Client: What is the starting design, and how does it sit on its target?

The target, an LprI family lysozyme inhibitor from Pluralibacter gergoviae, is: MNKLNLASVLTLFFLWANNSMAKGDTSIVLNGEVGECIKKFGDKNIECINAAQEASEQKLTVAFKSKLSEINHYDYTQWWMANREQRDAMAKSFENSQVFWLKYRDEYCRAVTSPVGATKDFGPVDAACHINMNNKRIQDINHVHMDISDEDY

The starting design, an 88-residue minibinder, is: MLTDEEREARHQELVREIREVRAEGADSPENKARLRSLFERALDLLEEKDPDAAAFWREIGQGADRMDGDDAVDFLKTLFYAASRRAR

Predicted structure:
């Protein structure tokens, strides 16, 4: 196998992967699950899109409730000089963050959908925005840790 | 002020009625009037839980009268599903 063949293959794969990632990963109004609904059902896509958005909302709720349960059951005596009030304050701040974030998401997606208002594209664009925002928030929820050691600093 | 159970029942009623409009043919003058009524009823339910969302839907829905009947049904279904999620 010669060097030119290997280098050509790696270069083509790299360009393809970067182009696909940048295009698909950066658009809040494009979502693969919504796209599959449109591909499969054409103009009769709305029930499929709604099911995808319902599943996304359920995943978000599950992630939030699971993390809140972790906080509420965490042994806070492992924290330096902590008491139960400090864990309860963490839980309350986490709950408040979700309330504020849901309002932020809804307002952001209202702005994003305004160009396609009363058009057939409104539903797909609105659903894509909500699903993509939910996916990002789930990642943030999963990064909340009660367990921070000196080694992690 | 509706209970959560009454609100869900009203949402299911709206879903059933819009399916009837689709089955009968959404472009008749009679059924376009029904679509407008369904839109306002869905907005009333949404406004009780989320008045900011209801205001947004009222604004974008002003153009819905220019949609053909099948597109208007799909637009209303999007509203119905959004309102149902907020009611829960």
């Amino acid at each position: 196998m010669n060097k030119l063949n290997l280098a050509s293959v790696l270069t083509l794969f790299f360009l393809w992967a970067n182009n696909s990632m940048a295009k698909g990963d950066t658009s809040i109004v494009l979502n693969g699950e919504v796209g599959e609904c449109i591909k499969k059902f054409g103009d009769k896509n709305i029930e499929c899109i709604n099911a995808a958005q319902e599943a996304s909302e359920q995943k978000l709720t599950v992630a939030f409730k699971s993390k809140l349960s972790e906080i509420n059951h965490y042994d806070y005596t492992q924290w330096w000089m902590a008491n139960r009030e400090q864990r309860d304050a963490m839980a309350k701040s986490f709950e408040n963050s979700q309330v504020f974030w849901l309002k932020y998401r809804d307002e952001y997606c209202r702005a994003v959908t305004s160009p396609v208002g009363a058009t057939k594209d409104f539903g797909p664009v609105d659903a894509a925005c909500h699903i993509n925002m939910n996916n990002k928030r789930i990642q943030d929820i999963n990064h909340v840790h009660m367990d921070i050691s000196d080694e992690d600093y | 002020m509706l209970t959560d159970e009454e609100r869900e029942a009203r949402h299911q009623e709206l879903v059933r009625e819009i399916r009837e409009v689709r089955a009968e043919g959404a472009d008749s003058p009679e059924n376009k009037a029904r679509l407008r009524s369904l839109f306002e009823r869905a907005l009333d339910l949404l406004e009780e839980k989320d008045p900011d969302a209801a205001a947004f839907w009222r604004e974008i829905g002003q153009g819905a009268d220019r949609m053909d009947g099948d597109d208007a049904v799909d637009f209303l279904k999007t509203l119905f599903y959004a309102a149902s999620r907020r009611a829960r």

Consultant: Every structure and outcome here is a computed prediction, with no laboratory measurement behind it. The binder uses mainly its third and fourth helices. Its Phe56, Trp57, Ile60, Phe75 and Thr78 gather around the target's Phe122. Along helix 4, its Lys77, Tyr81 and Arg85 meet a target helix bearing Ile46, Glu47, Asn50, Gln53 and Glu54. This design is our template until a mutant ranks higher and replaces it.

Client: What does p.Lys77Arg do in helix 4?

Consultant: It ranks lower. The binder's Lys77 rests against the target's Ile46 and forms a salt bridge with Glu47. Arginine keeps the positive charge, yet the mutant cannot be placed on the target with confidence. Its broader tip may fit poorly, though there are no reliable contacts to check that against.

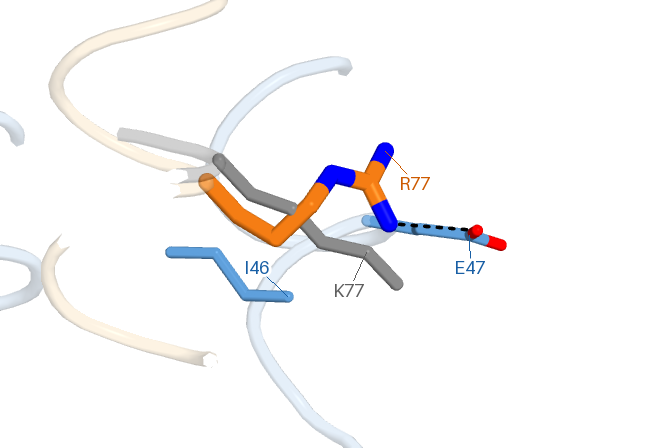
The binder's p.Lys77Arg near target Ile46 and Glu47, with the old side chain gray, the new one orange and target residues blue. Throughout, dashed lines are the polar contacts of just the one model drawn; the text follows the consensus of the predictions, so the two can differ.

Client: What about p.His11Arg, p.Trp57Leu and p.Ile60Val together?

Consultant: That mutant ranks far higher and becomes the template. Position 11, in helix 1, makes no lasting target contact with either residue. In helix 3, Leu57 still lies against the target's Phe122, and Val60 against Gly117 and Phe122. Elsewhere, the binder's Asp52 gains a backbone hydrogen bond to Arg110, while its Asp71 and Asp74 pair with the target's Lys120 and Lys44. Smaller hydrophobic side chains may let the binder settle differently, but no single edit can take the credit.

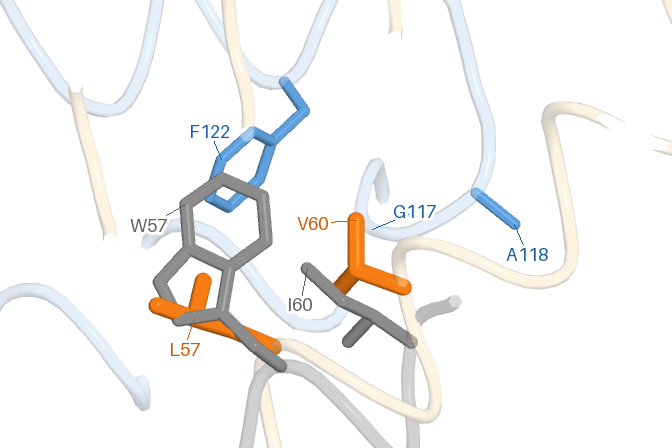
The binder's p.Trp57Leu and p.Ile60Val with target Gly117, Ala118 and Phe122.

Client: How do p.Asp52Glu, p.Ala53Met and p.Ala82Val fare as a set?

Consultant: They rank lower. In helix 3, the binder's Asp52 had that backbone bond to Arg110, whereas Glu52 sits near the target's like-charged Glu107. Met53 reaches the target's Asp106 and Arg110, and Val82 in helix 4 presses on Phe122, where both alanines only grazed the surface. Repulsion may outweigh the extra packing, although the edits cannot be separated.

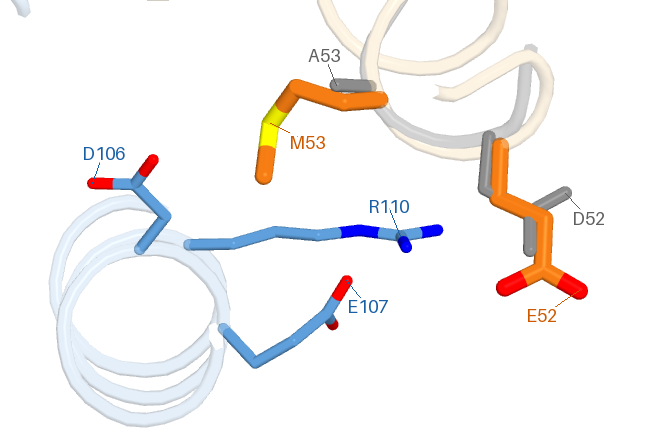
The binder's p.Asp52Glu and p.Ala53Met with target Asp106, Glu107 and Arg110.

Client: And p.Ser84Ala, in helix 4?

Consultant: The rank is essentially unchanged, so the template stays. Neither serine nor alanine holds a contact with the target here. Alanine generally suits helices, but that brings no evident benefit.

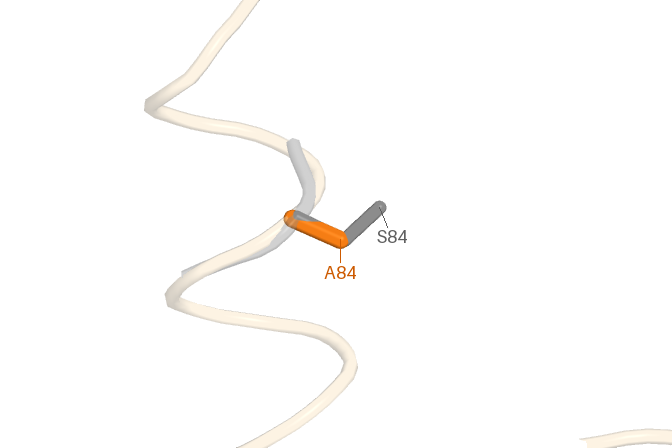
The binder's p.Ser84Ala, with no target residue near enough to draw.

Client: What happens with p.Asp52Tyr, p.Asp71Gln and p.Tyr81Ser?

Consultant: The combination ranks far lower. In the template, the binder's Asp52 bonds through the backbone to Arg110, and its Asp71 pairs with Lys120. Its Tyr81 covers the target's Ile46, Glu47 and Asn50 and hydrogen-bonds to Glu47. The mutant has no dependable docking arrangement. Losing a charge pair and a broad ring could both matter, but the blame cannot be divided.

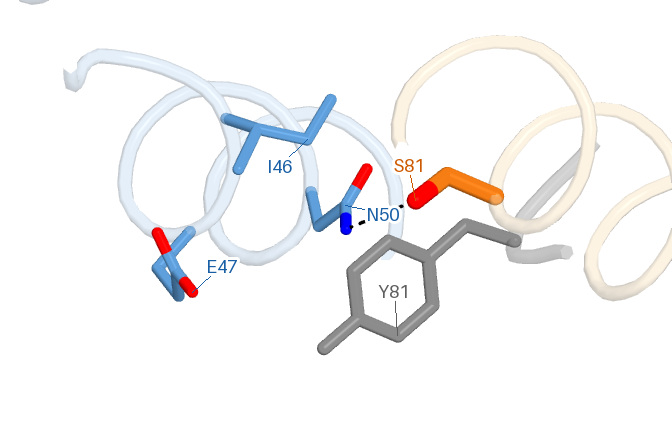
The binder's p.Tyr81Ser with target Ile46, Glu47 and Asn50.

Client: What does p.Ala42Met do in helix 2?

Consultant: It also ranks far lower. Neither residue stays in touch with the target, so direct contacts do not explain this. Elsewhere, the binder's Asp52 loses its bond to Arg110, and its Arg85 loses the target's Glu54 and Glu57. The larger side chain may disturb the packing of the binder's own helices.

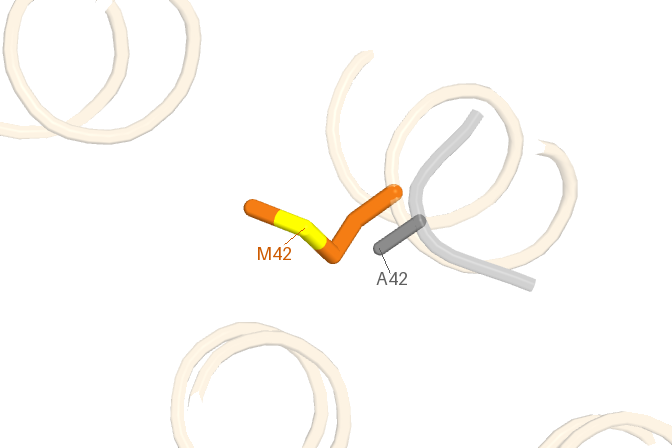
The binder's p.Ala42Met, with no target residue within drawing range.

Client: How about p.Asp74Glu, in helix 4?

Consultant: This one ranks higher and is carried forward as the template. The binder's Asp74 had a salt bridge with the target's Lys44 and touched Ile46. Glu74 lies against both and hydrogen-bonds to the Ile46 backbone, while the binder's Asp70 gains contact with Lys44 and its Thr78 with Ile46. The extra methylene plausibly lets the carboxylate reach the exposed backbone NH near the start of that target helix.

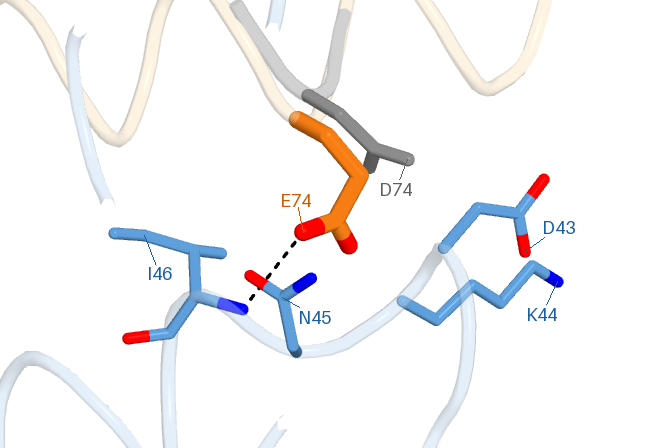
The binder's p.Asp74Glu with target Asp43, Lys44, Asn45 and Ile46.

Client: And p.Arg85Lys, further along that helix?

Consultant: Lysine ranks lower. The binder's Arg85 hydrogen-bonds to the target's Asn50 and Gln53, touches Glu57 and forms a salt bridge with Glu54. Lys85 keeps the Asn50 bond and the salt bridge, but loses the Gln53 bond and the Glu57 contact. Arginine's forked tip seems better able to serve several polar partners at once.

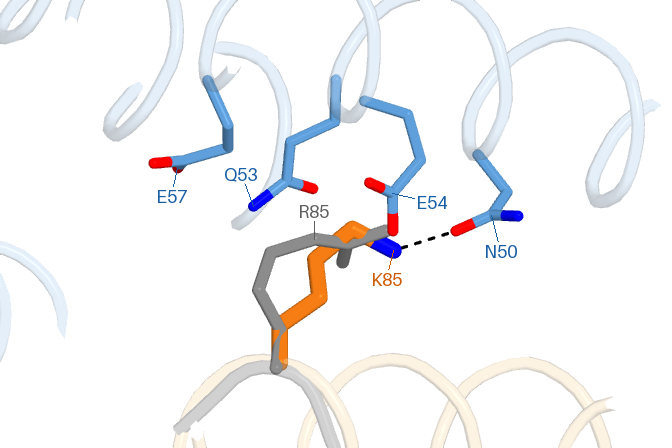
The binder's p.Arg85Lys with target Asn50, Gln53, Glu54 and Glu57.

Client: What comes of p.Arg22Leu, in helix 1?

Consultant: It ranks about level with the template, which stays. The binder's Arg22 forms a salt bridge with the target's Glu47, which Leu22 only brushes. That pair appears dispensable, perhaps because the binder's Lys77 and Tyr81 also engage Glu47 in the template. The binder's Glu74 loses its Ile46 contacts here too, so that backbone bond alone cannot be decisive.

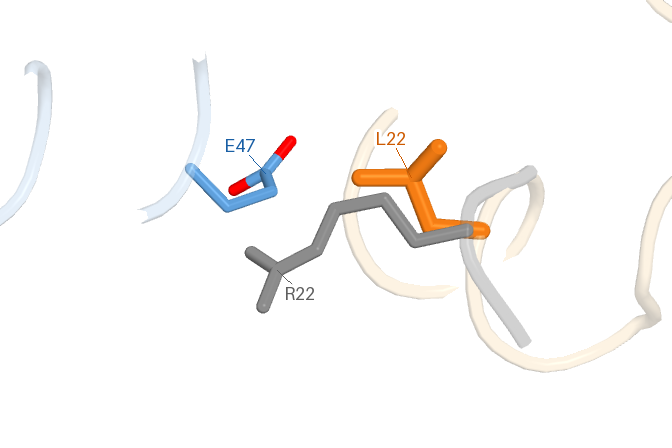
The binder's p.Arg22Leu with target Glu47.

Client: What is the effect of p.Tyr81Asn?

Consultant: The mutant ranks far lower. The binder's Tyr81 spreads over the target's Ile46, Glu47 and Asn50, with a hydrogen bond to Glu47. Asn81 scarcely reaches Ile46 and Asn50 and makes no such bond. A short polar group apparently cannot replace the ring's surface and reach, which also fits the earlier combination containing serine here.

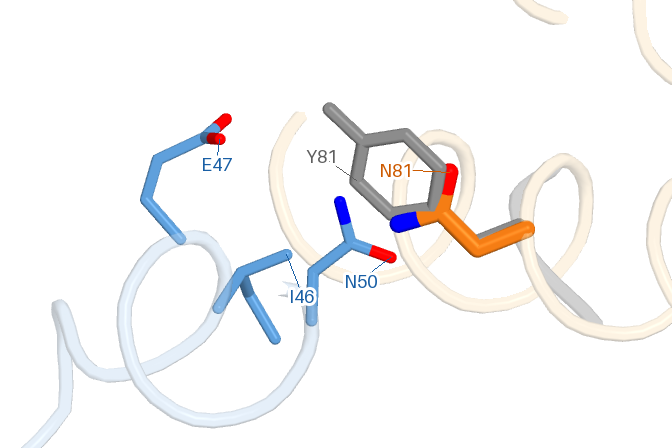
The binder's p.Tyr81Asn with target Ile46, Glu47 and Asn50.

Client: What about p.Glu74Val?

Consultant: Valine ranks far lower. It still touches the target's Ile46, but lacks glutamate's backbone bond and its contact with Lys44. The binder's Asp70 also loses its salt bridge with Lys44. Hydrophobic contact alone seems insufficient here, and valine's branched shape is less comfortable in a helix.

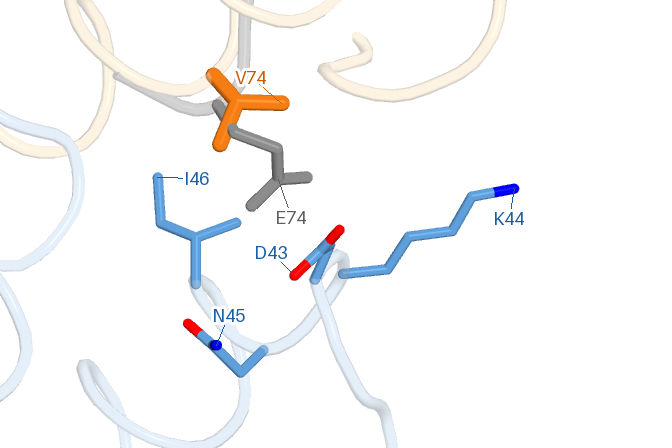
The binder's p.Glu74Val with target Asp43, Lys44, Asn45 and Ile46.

Client: And p.Glu74Tyr at the same position?

Consultant: It ranks lower, though by less than valine does. Tyr74 hydrogen-bonds to the target's Asn45 and lies against Asn45, Ile46 and Lys120. As with valine, neither this position nor the binder's Asp70 holds Lys44 any longer. The new contacts may partly compensate, but the four residues seen here suggest a preference for an acid, ideally the longer one.

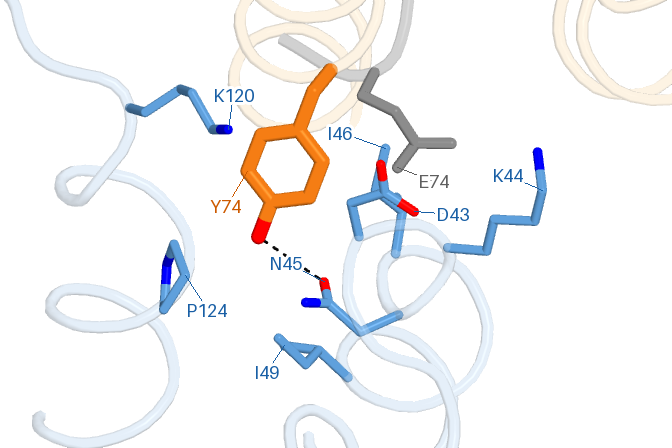
The binder's p.Glu74Tyr with target Asp43, Lys44, Asn45, Ile46, Ile49, Lys120 and Pro124.

Client: How does p.Asp50Tyr fare, in the loop before helix 3?

Consultant: The result ranks far lower. The binder's Asp50 sits near the target's like-charged Glu107, and Tyr50 has no persistent target contact. That repulsion goes, but the interface rearranges: the binder's Leu57 leaves Phe122, and its Arg22 moves from Glu47 toward the positive Lys44. Aspartate often stabilizes the start of a helix, so it may be doing structural work here.

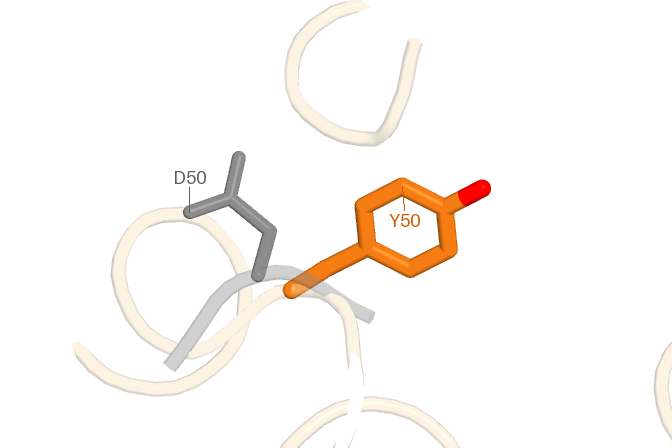
The binder's p.Asp50Tyr, with the old binder laid onto the new pose and no target residue close enough to draw.

Client: What does p.Arg66Lys do at the end of helix 3?

Consultant: The rank hardly moves, and the template is kept. The binder's Arg66 hydrogen-bonds to the backbone of the target's Ala118, while Lys66 makes no consistent contact. That bond seems to contribute little.

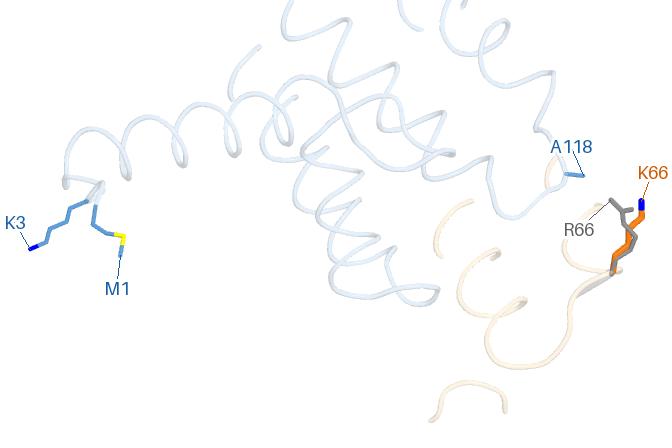
The binder's p.Arg66Lys with target Met1, Lys3 and Ala118.

Client: What about combining p.Asp50Glu, p.Phe56Tyr and p.Lys77Gln?

Consultant: Together they rank far lower. The binder's Glu50 still faces an acid, now the target's Asp106 instead of Glu107. Tyr56 keeps phenylalanine's contacts with Arg110 and Phe122 and adds a hydrogen bond to Thr113. Gln77 stays against Ile46 but cannot form lysine's salt bridge with Glu47. That loss or a disturbed loop could be responsible, but this mutant does not tell them apart or show what Tyr56 does alone.

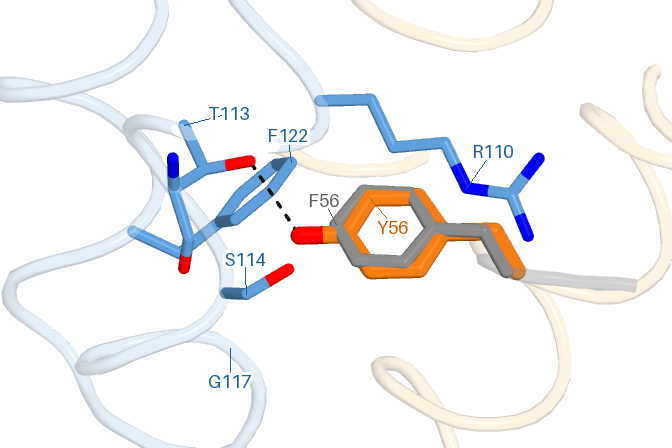
The binder's p.Phe56Tyr with target Arg110, Thr113, Ser114, Gly117 and Phe122.

Client: And p.Arg85Ala?

Consultant: Alanine ranks lower. It only skims the target's Gln53, giving up arginine's hydrogen bonds to Asn50 and Gln53 and its salt bridge with Glu54. Since lysine also falls short, the position appears to need arginine's particular reach and bonding pattern as much as a positive charge.

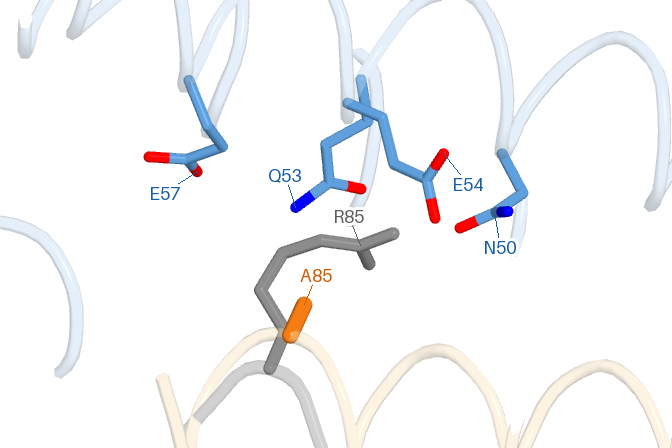
The binder's p.Arg85Ala with target Asn50, Gln53, Glu54 and Glu57.

Client: What does p.Leu57Gln do in helix 3?

Consultant: It ranks lower than the template. The binder's Leu57 nestles against the target's Phe122, whereas Gln57 makes only a glancing contact. A polar amide is probably a poorer partner for that ring than leucine's hydrocarbon side chain.

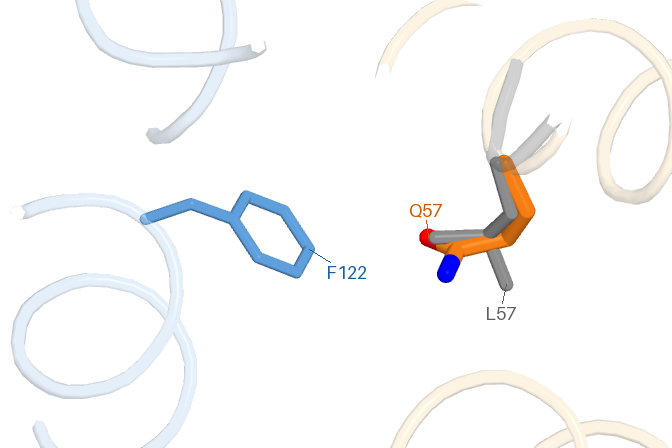
The binder's p.Leu57Gln with target Phe122.

Client: Which design is best overall?

Consultant: It is the template carrying p.His11Arg, p.Trp57Leu, p.Ile60Val and p.Asp74Glu. It ranks far higher than the starting design and its interface is predicted with confidence, though whether it really binds is unknown.

Its sequence is: MLTDEEREARRQELVREIREVRAEGADSPENKARLRSLFERALDLLEEKDPDAAAFLREVGQGADRMDGDDAVEFLKTLFYAASRRAR

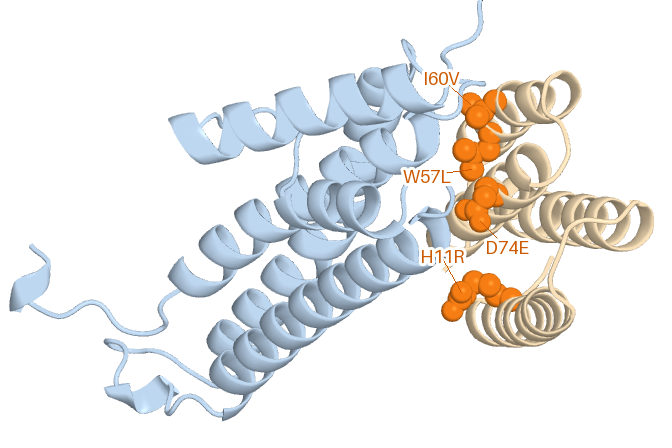
The whole final complex, with the target pale blue, the binder pale orange and side chains that differ from the start as orange spheres.

Client: So what does this target want from a binder?

Consultant: The predictions favor a hydrophobic pocket around the target's Phe122, supplied here by the binder's Phe56, Leu57, Val60, Thr78 and Ala82. Leucine does better than glutamine at 57, while the case for shrinking 57 and 60 rests on a combined mutant.

Along binder helix 4, they favor glutamate at 74 beside the target's Lys44 and Ile46, tyrosine at 81 across Ile46, Glu47 and Asn50, and arginine at 85 for Asn50, Gln53 and Glu54. Lysine at 77, facing Glu47, is also worth keeping, on less direct evidence. The binder's Asp70 and Asp71 complement the target's Lys44 and Lys120, while binder positions 22, 66 and 84 each tolerate the one substitution seen.

The predictions argue against shortening the binder's side chains at 81 or 85, removing the acid at 74, or adding bulk at Ala42 or Asp50. Those last two may support the binder's own shape, so a residue that offers the target no favorable contact is not automatically free to change.